# A helical minibinder against a DNA repair methyltransferase

The starting design is a 63-residue minibinder that lays two helices against its target, the methylated-DNA--[protein]-cysteine S-methyltransferase from Gammaproteobacteria incertae sedis.

Target sequence: MSAHSNYQAIIASPLGPLGIVSRNEALCRIDFLPEDTALSPPADAAARRAAAQLRRYFGEPGWSFSLPLRPAGTPFQQSVWRQLQQIPAGQTRSYGHIARALDSGPRAVGNACRANPLPIVIPCHRVVAANGPGGYAGRTEGRNMEIKRWLLAHEGIAP

Starting design: MTDDERRNWERIRLHPELAREIMRALSRAFAGVTGDEADLEFDREFARLMREVNRMLARRFPR

A model of the two together, with the target as the first chain:
Amino acid sequence: MSAHSNYQAIIASPLGPLGIVSRNEALCRIDFLPEDTALSPPADAAARRAAAQLRRYFGEPGWSFSLPLRPAGTPFQQSVWRQLQQIPAGQTRSYGHIARALDSGPRAVGNACRANPLPIVIPCHRVVAANGPGGYAGRTEGRNMEIKRWLLAHEGIAP
Amino acid sequence: MTDDERRNWERIRLHPELAREIMRALSRAFAGVTGDEADLEFDREFARLMREVNRMLARRFPR
């Protein structure tokens, strides 16, 4: 019942403050928050584990997350997000590659990537257009594109 | 996005390697230190160091 009511942690990161939502011992959402957001320590064990592993990832770009996840989404969105989790740090896949694996199209995959509630941990930044790291299914988002380029560079993938 | 937010993101975007080194250094400094106060101190120190490094790099590599 605080002004920050839905975050079980707000941690510092190279991408600014990150709001962590956990429920029932699983990680549900990560939000990129404004730079002046007040930081707060983890309120439960799931948020504490997520904070610790995010810090490991920012120090070691090859770190593999091992966290219980409960992202809300449609069955199709869930299937895309599971495909994303199979992409190792330092590698990318095209939207078309993911779409073929799911018998779908690249625009539908792009929309599911945009809807990802757990950026970084579910690595939507590792899905790229065939001609570069570009936007999502023919669309470019300024802030989201900057975050994506940062994460790829952090993992050793040239822009 | 405001002009200030864009400038902040540009500074952060330019330095993944430095951010990584700051994170590694603080993780070593806080090794074995746990609890709410330690978590908060870690986060405050990280944010402070990122601001300082970004400020120094902005002077060295002006636009």

The binder's first helix runs from the target's Trp150 and His154 across to its Arg55, Phe58 and Gly59. The second helix covers target residues Ile11 to Pro14 and presents aspartates to the target's Arg48 and Arg55.

All structures and binding effects described here are computed predictions, not measurements. Each design is compared with its parent, the best design so far.

## Around the target's Trp150 and Pro14

Ile12Val shortens a first-helix residue whose backbone hydrogen-bonds to the target's Trp150. Adding it to the binder should make predicted binding no different. Valine only grazes Trp150, while binder Arg24 gains a hydrogen bond to the backbone of target Gly59, so the changes may offset each other. The parent stays.

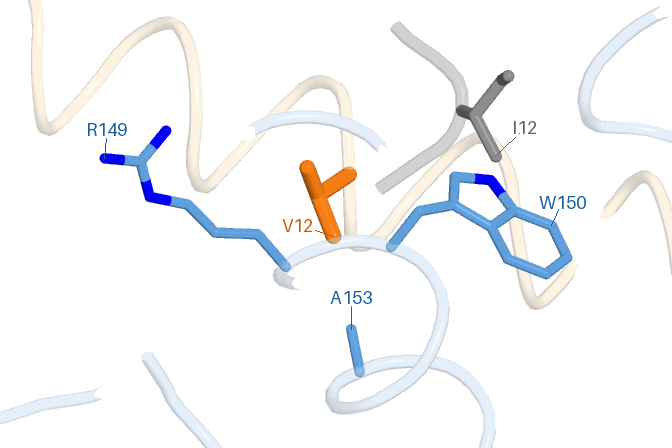
Ile12Val near target Arg149, Trp150 and Ala153, with the old binder overlaid on the new pose, the old side chain gray, the new one orange and target residues blue. Each close-up shows one of several predicted models, with close polar atoms joined by dashes; the discussion ignores those that don't recur across predictions.

Phe46Tyr adds a hydroxyl to a second-helix ring lying against the target's Ala12, Ser13 and Pro14. Were the binder to take it on, the predicted result would be a large loss of binding. Tyrosine touches the same residues, so the contacts do not explain the loss. Phe46 stays.

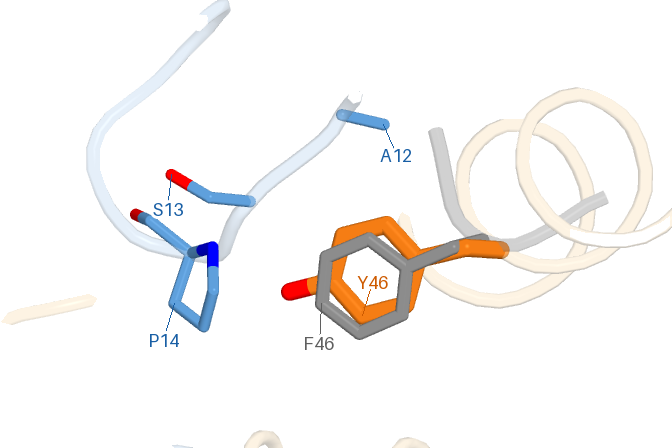
Phe46Tyr beside target Ala12, Ser13 and Pro14.

Ile12Met puts a flexible, unbranched side chain at the position whose backbone bonds to target Trp150. Relative to the parent, it is expected to be neutral for binding. Methionine finds no lasting contact, although binder Glu10 now meets target Glu146. The original hydrogen bond seems dispensable, and the parent is unchanged.

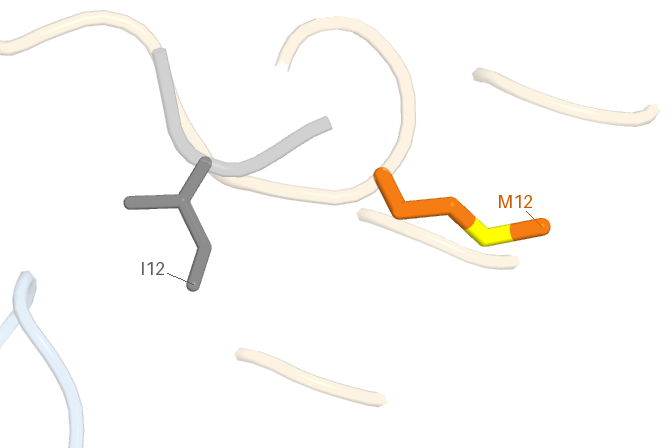
Ile12Met, with the old binder overlaid on the new pose and no target residue near enough to draw.

Trp9Tyr+Met50Arg alters both helices: Trp9 rests against the target's Leu15 and Ile147, and Met50 just brushes its Pro14. The pair is worth a look, because it is predicted to improve binding, and it becomes the parent.

Tyr9 has no stable partner, but Arg50 lies against target Pro14, hydrogen-bonds to its backbone and forms a salt bridge with target Glu35. Binder Leu14 and Ala19 also engage Trp150, and binder Arg24 bonds to the Gly59 backbone. Arginine plausibly suits this site because its long stem can pack while its charged tip reaches polar partners, but neither substitution can be credited alone.

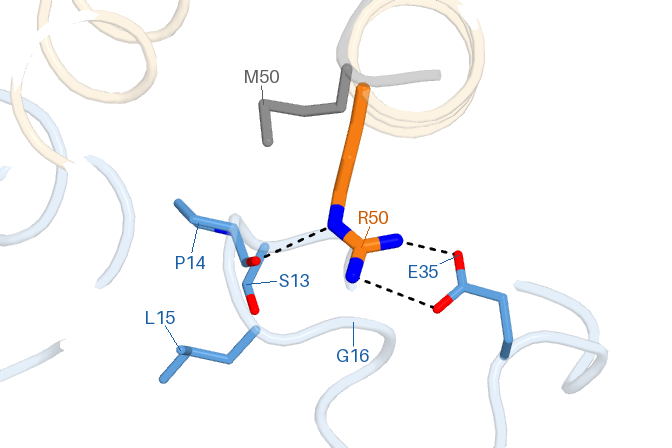
Met50Arg among target Ser13, Pro14, Leu15, Gly16 and Glu35.

## The middle of the first helix

Arg11Asn removes a positive charge that sits at the edge of contact with target Arg143. Predicted affinity shows no departure from the parent. Asparagine skims target Glu146, and binder Arg24 loses its packing against Gly59. Position 11 is probably too peripheral to matter much, and Arg11 remains.

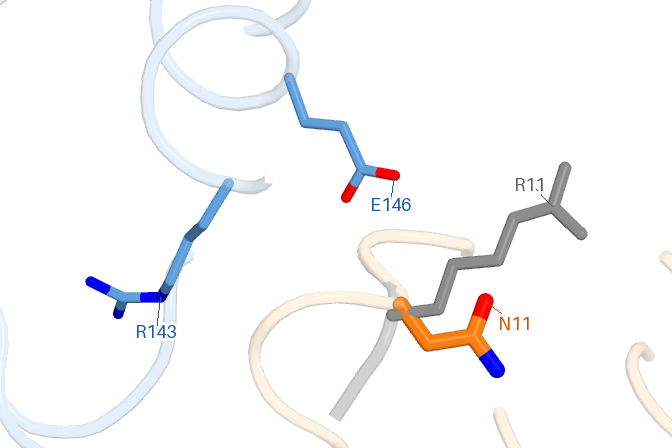
Arg11Asn near target Arg143 and Glu146.

Ala19Met enlarges a small side chain that touches the target's Pro14 and Trp150. The prediction: a better binder. Methionine keeps both partners, and its longer nonpolar chain probably fills the space between their rings more fully. Nearby, binder His15 now packs against and hydrogen-bonds to Trp150, and Tyr9 reaches target Pro159. Binder Leu14 gives up its bond to Trp150, and Ile12 its contact with target Glu146. Met19 is carried forward.

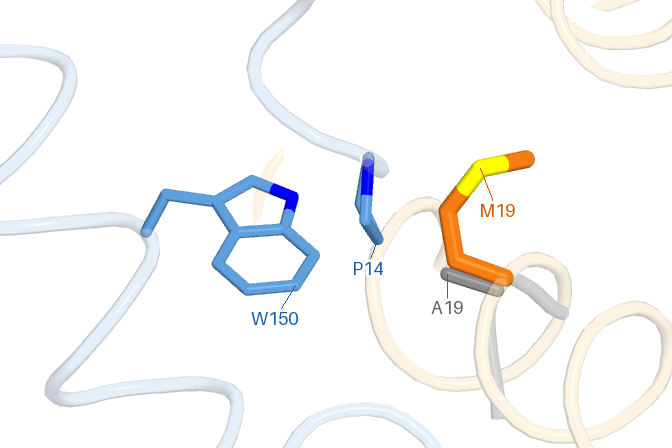
Ala19Met with target Pro14 and Trp150.

Pro16Ala replaces a proline set against the target's Trp150, Ala153 and His154. Adding it should make binding tighter in the model. Alanine retains Trp150 and His154, while binder Met1, Tyr9 and Ile12 gain contacts with target Pro159, Ala158 and Arg149, respectively. Proline lacks the amide hydrogen used in helical hydrogen bonds, so alanine may let the helix settle more comfortably along the target. This design becomes the parent.

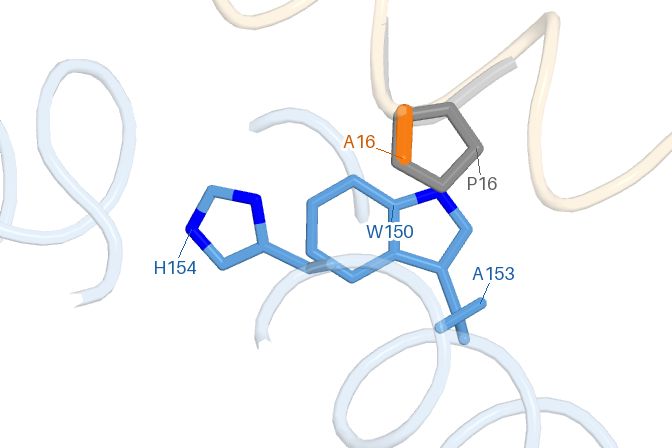
Pro16Ala beside target Trp150, Ala153 and His154.

Arg13Gln neutralizes a residue that forms a salt bridge with target Glu146 in the starting design but only grazes target Ala153 in this parent. Were the binder to take it on, no change in binding would be expected. Glutamine makes no persistent contact, suggesting that little is left to lose here. Arg13 stays.

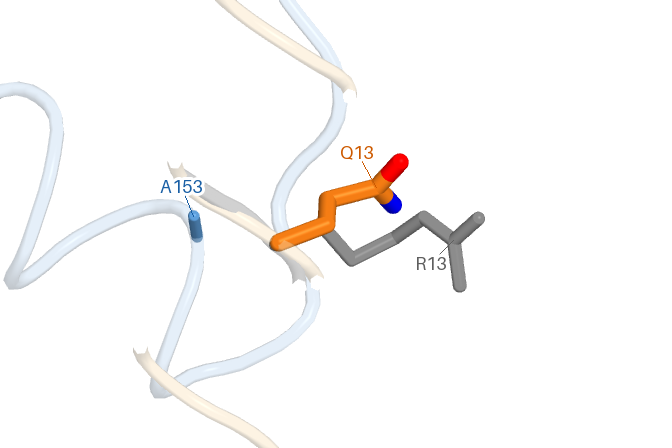
Arg13Gln near target Ala153.

## The second helix, along the target's strand and arginines

Asp39Gly removes a side chain that touches target Pro42 and pairs with target Arg48. Relative to the parent, it is predicted to be neutral for binding. Glycine makes only a faint contact with target Arg55. The lost salt bridge may be redundant, since binder Asp36 also pairs with Arg48. The parent keeps Asp39.

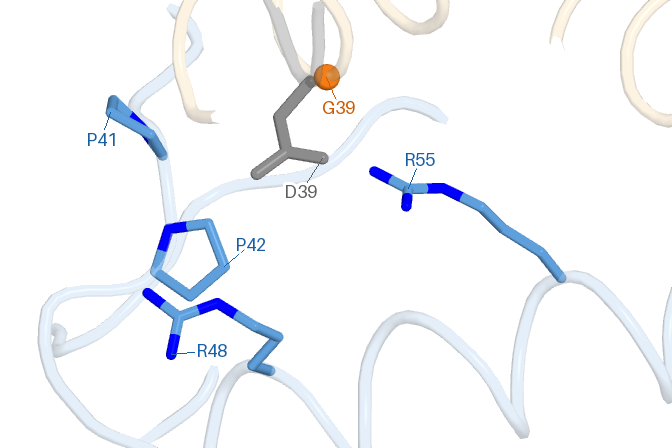
Asp39Gly with target Pro41, Pro42, Arg48 and Arg55.

Phe46Tyr now appears on the current parent, where the ring still covers target Ala12, Ser13 and Pro14. It deserves a look, because here it does not move predicted binding. Tyrosine keeps those contacts, while binder His15 gains Pro14 and Met19 loses Trp150. The contrast with the earlier large loss suggests that a substitution's cost depends on the rest of the binder. Phe46 is retained.

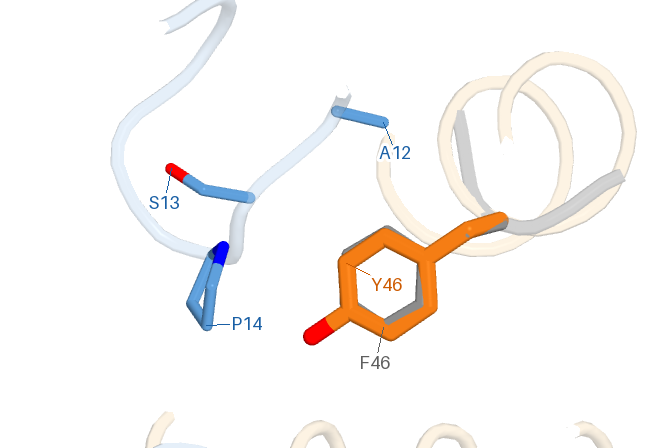
Phe46Tyr with target Ala12, Ser13 and Pro14.

Asp43His replaces a residue that touches the target's Ile11 and Ala12, hydrogen-bonds to the Ala12 backbone and forms a salt bridge with Arg55. Computed affinity stays level with the parent. Histidine preserves the strand contacts and hydrogen bond but not the salt bridge, and binder Asp36 and Asp39 lose theirs to Arg48 too. These charge pairs may add little, perhaps because water competes for them. Asp43 stays.

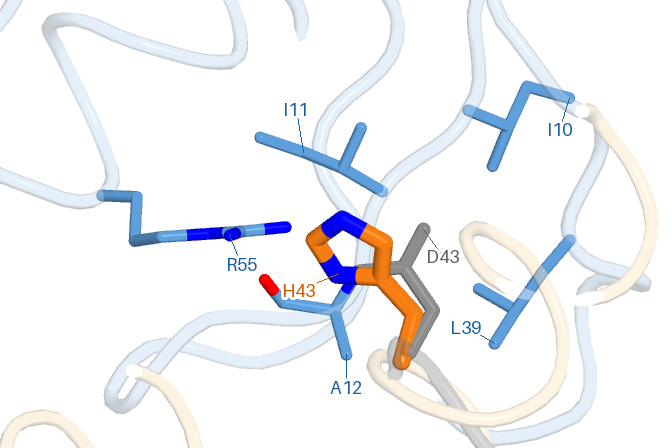
Asp43His among target Ile10, Ile11, Ala12, Leu39 and Arg55.

Phe46Val exchanges the ring over target Ala12, Ser13 and Pro14 for a small branched side chain. The prediction: no change in binding. Valine no longer reaches Pro14, but binder Met23 now does, and Asp39 pairs with target Arg55, among other shifts. Such rearrangement may compensate for the missing ring. The parent stands.

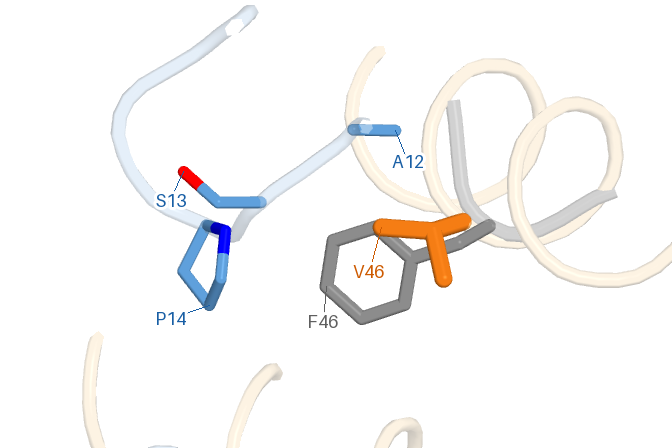
Phe46Val beside target Ala12, Ser13 and Pro14.

## The flanks of the interface

Trp returns to position 9 in Tyr9Trp+Ile12Leu. In the parent, Tyr9 meets the target's terminal Ala158 and Pro159, and Ile12 meets its Arg149 and Trp150. Adding the pair should leave predicted binding no different. All these contacts persist, and tryptophan also reaches target Ala153. The new side chains appear to do much the same job as the old, and neither is kept.

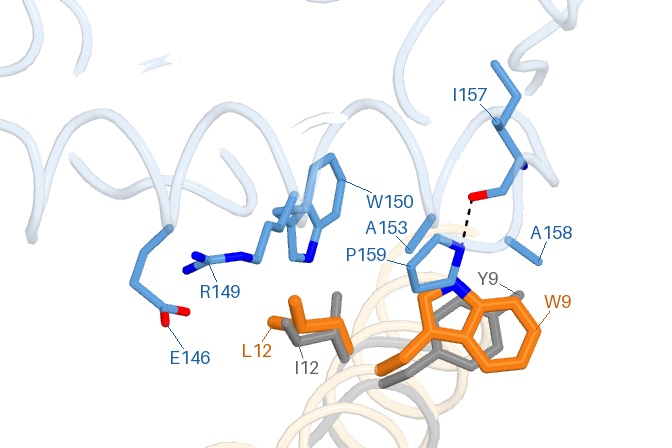
Tyr9Trp+Ile12Leu with target residues including Arg149, Trp150, Ala153, Ala158 and Pro159.

Asp36Gln+Phe42Trp changes the opposite flank, where Asp36 touches target Pro41 and pairs with Arg48, and Phe42 leans on target Arg55. Were the binder to take on both, the expected result would be a loss of binding.

Gln36 keeps Pro41 but trades the salt bridge for a hydrogen bond to the backbone of target Pro42, and Trp42 still meets Arg55. Binder Leu40 loses target Leu39 and Ser40, and Arg24 its packing against Gly59, despite new contacts for Asp43 and Arg50. The larger ring, the lost charge or both may reseat the helix; their effects cannot be separated. The parent stays.

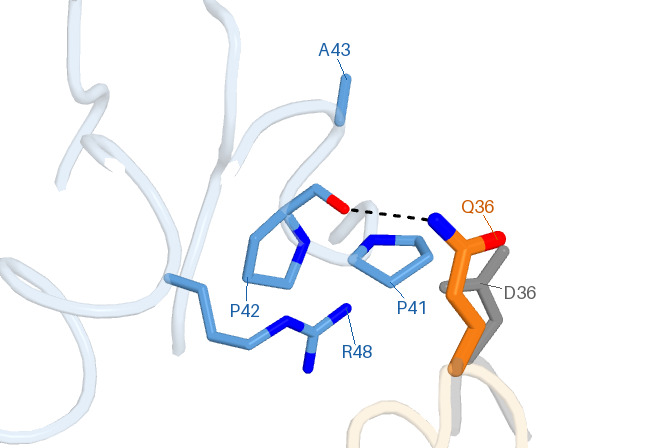
Asp36Gln near target Pro41, Pro42, Ala43 and Arg48.

Tyr9Ile removes the aromatic ring beside target Ala158 and Pro159. Relative to the parent, it is likely neutral for modelled binding. Isoleucine holds only Pro159, and binder Met1 loses its contact with that residue, which suggests that the target's terminus contributes little. Tyr9 remains.

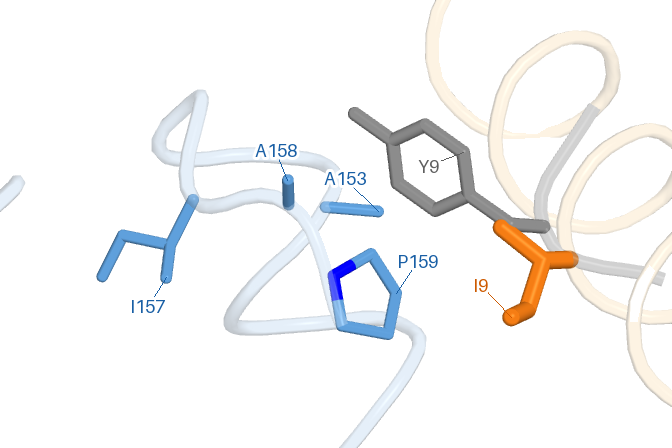
Tyr9Ile with target Ala153, Ile157, Ala158 and Pro159.

Arg13His puts a shorter, mostly uncharged side chain where arginine lightly brushes target Ala153. It merits a look, because it leaves predicted binding where it is. Histidine makes the same marginal contact, again suggesting a peripheral position, and is not carried forward.

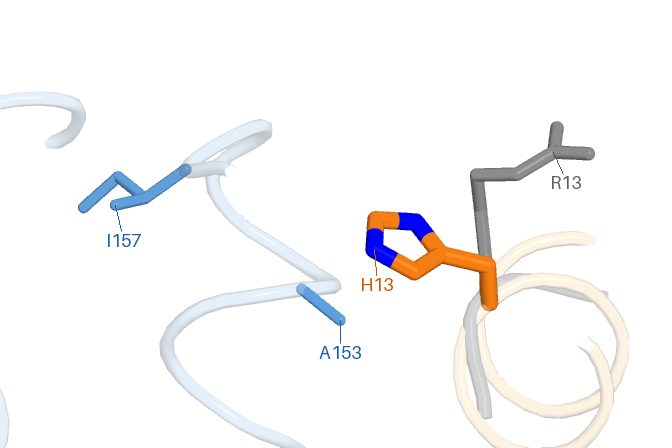
Arg13His near target Ala153 and Ile157.

## The interface as a whole

The best design is the starting binder with Trp9Tyr+Pro16Ala+Ala19Met+Met50Arg. It is predicted to bind far better than the start, and its interface is modelled with confidence.

Final design: MTDDERRNYERIRLHAELMREIMRALSRAFAGVTGDEADLEFDREFARLRREVNRMLARRFPR

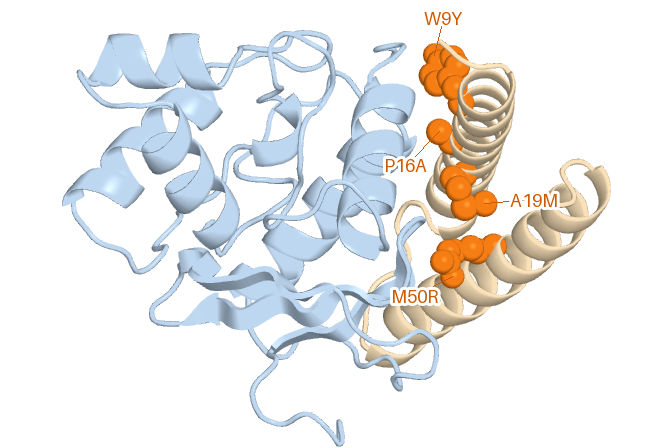
The final complex, with the target pale blue, the binder pale orange and side chains that differ from the start as orange spheres.

On the first helix, the predictions favor close nonpolar packing around the target's Trp150: alanine over proline at binder position 16, and methionine over alanine at 19, where it also touches target Pro14. On the second helix they favor arginine at 50, reaching the Pro14 backbone and target Glu35, although it arrives together with Tyr9 and lies near the like charge of target Arg143.

Binder His15, Arg20, Met23, Arg24 and Leu40 supply further contacts, but their preferences are untested. At position 43, aspartate and histidine both hydrogen-bond to the target's strand. Positions 9, 11, 12, 13 and 39 accept the alternatives tried in neutral designs and show little room for gain.

The predictions argue against combining glutamine at 36 with tryptophan at 42. At position 46, phenylalanine is the safer choice: valine brings no gain, and tyrosine is tolerated in the improved binder but is predicted to cost the starting design a great deal of binding.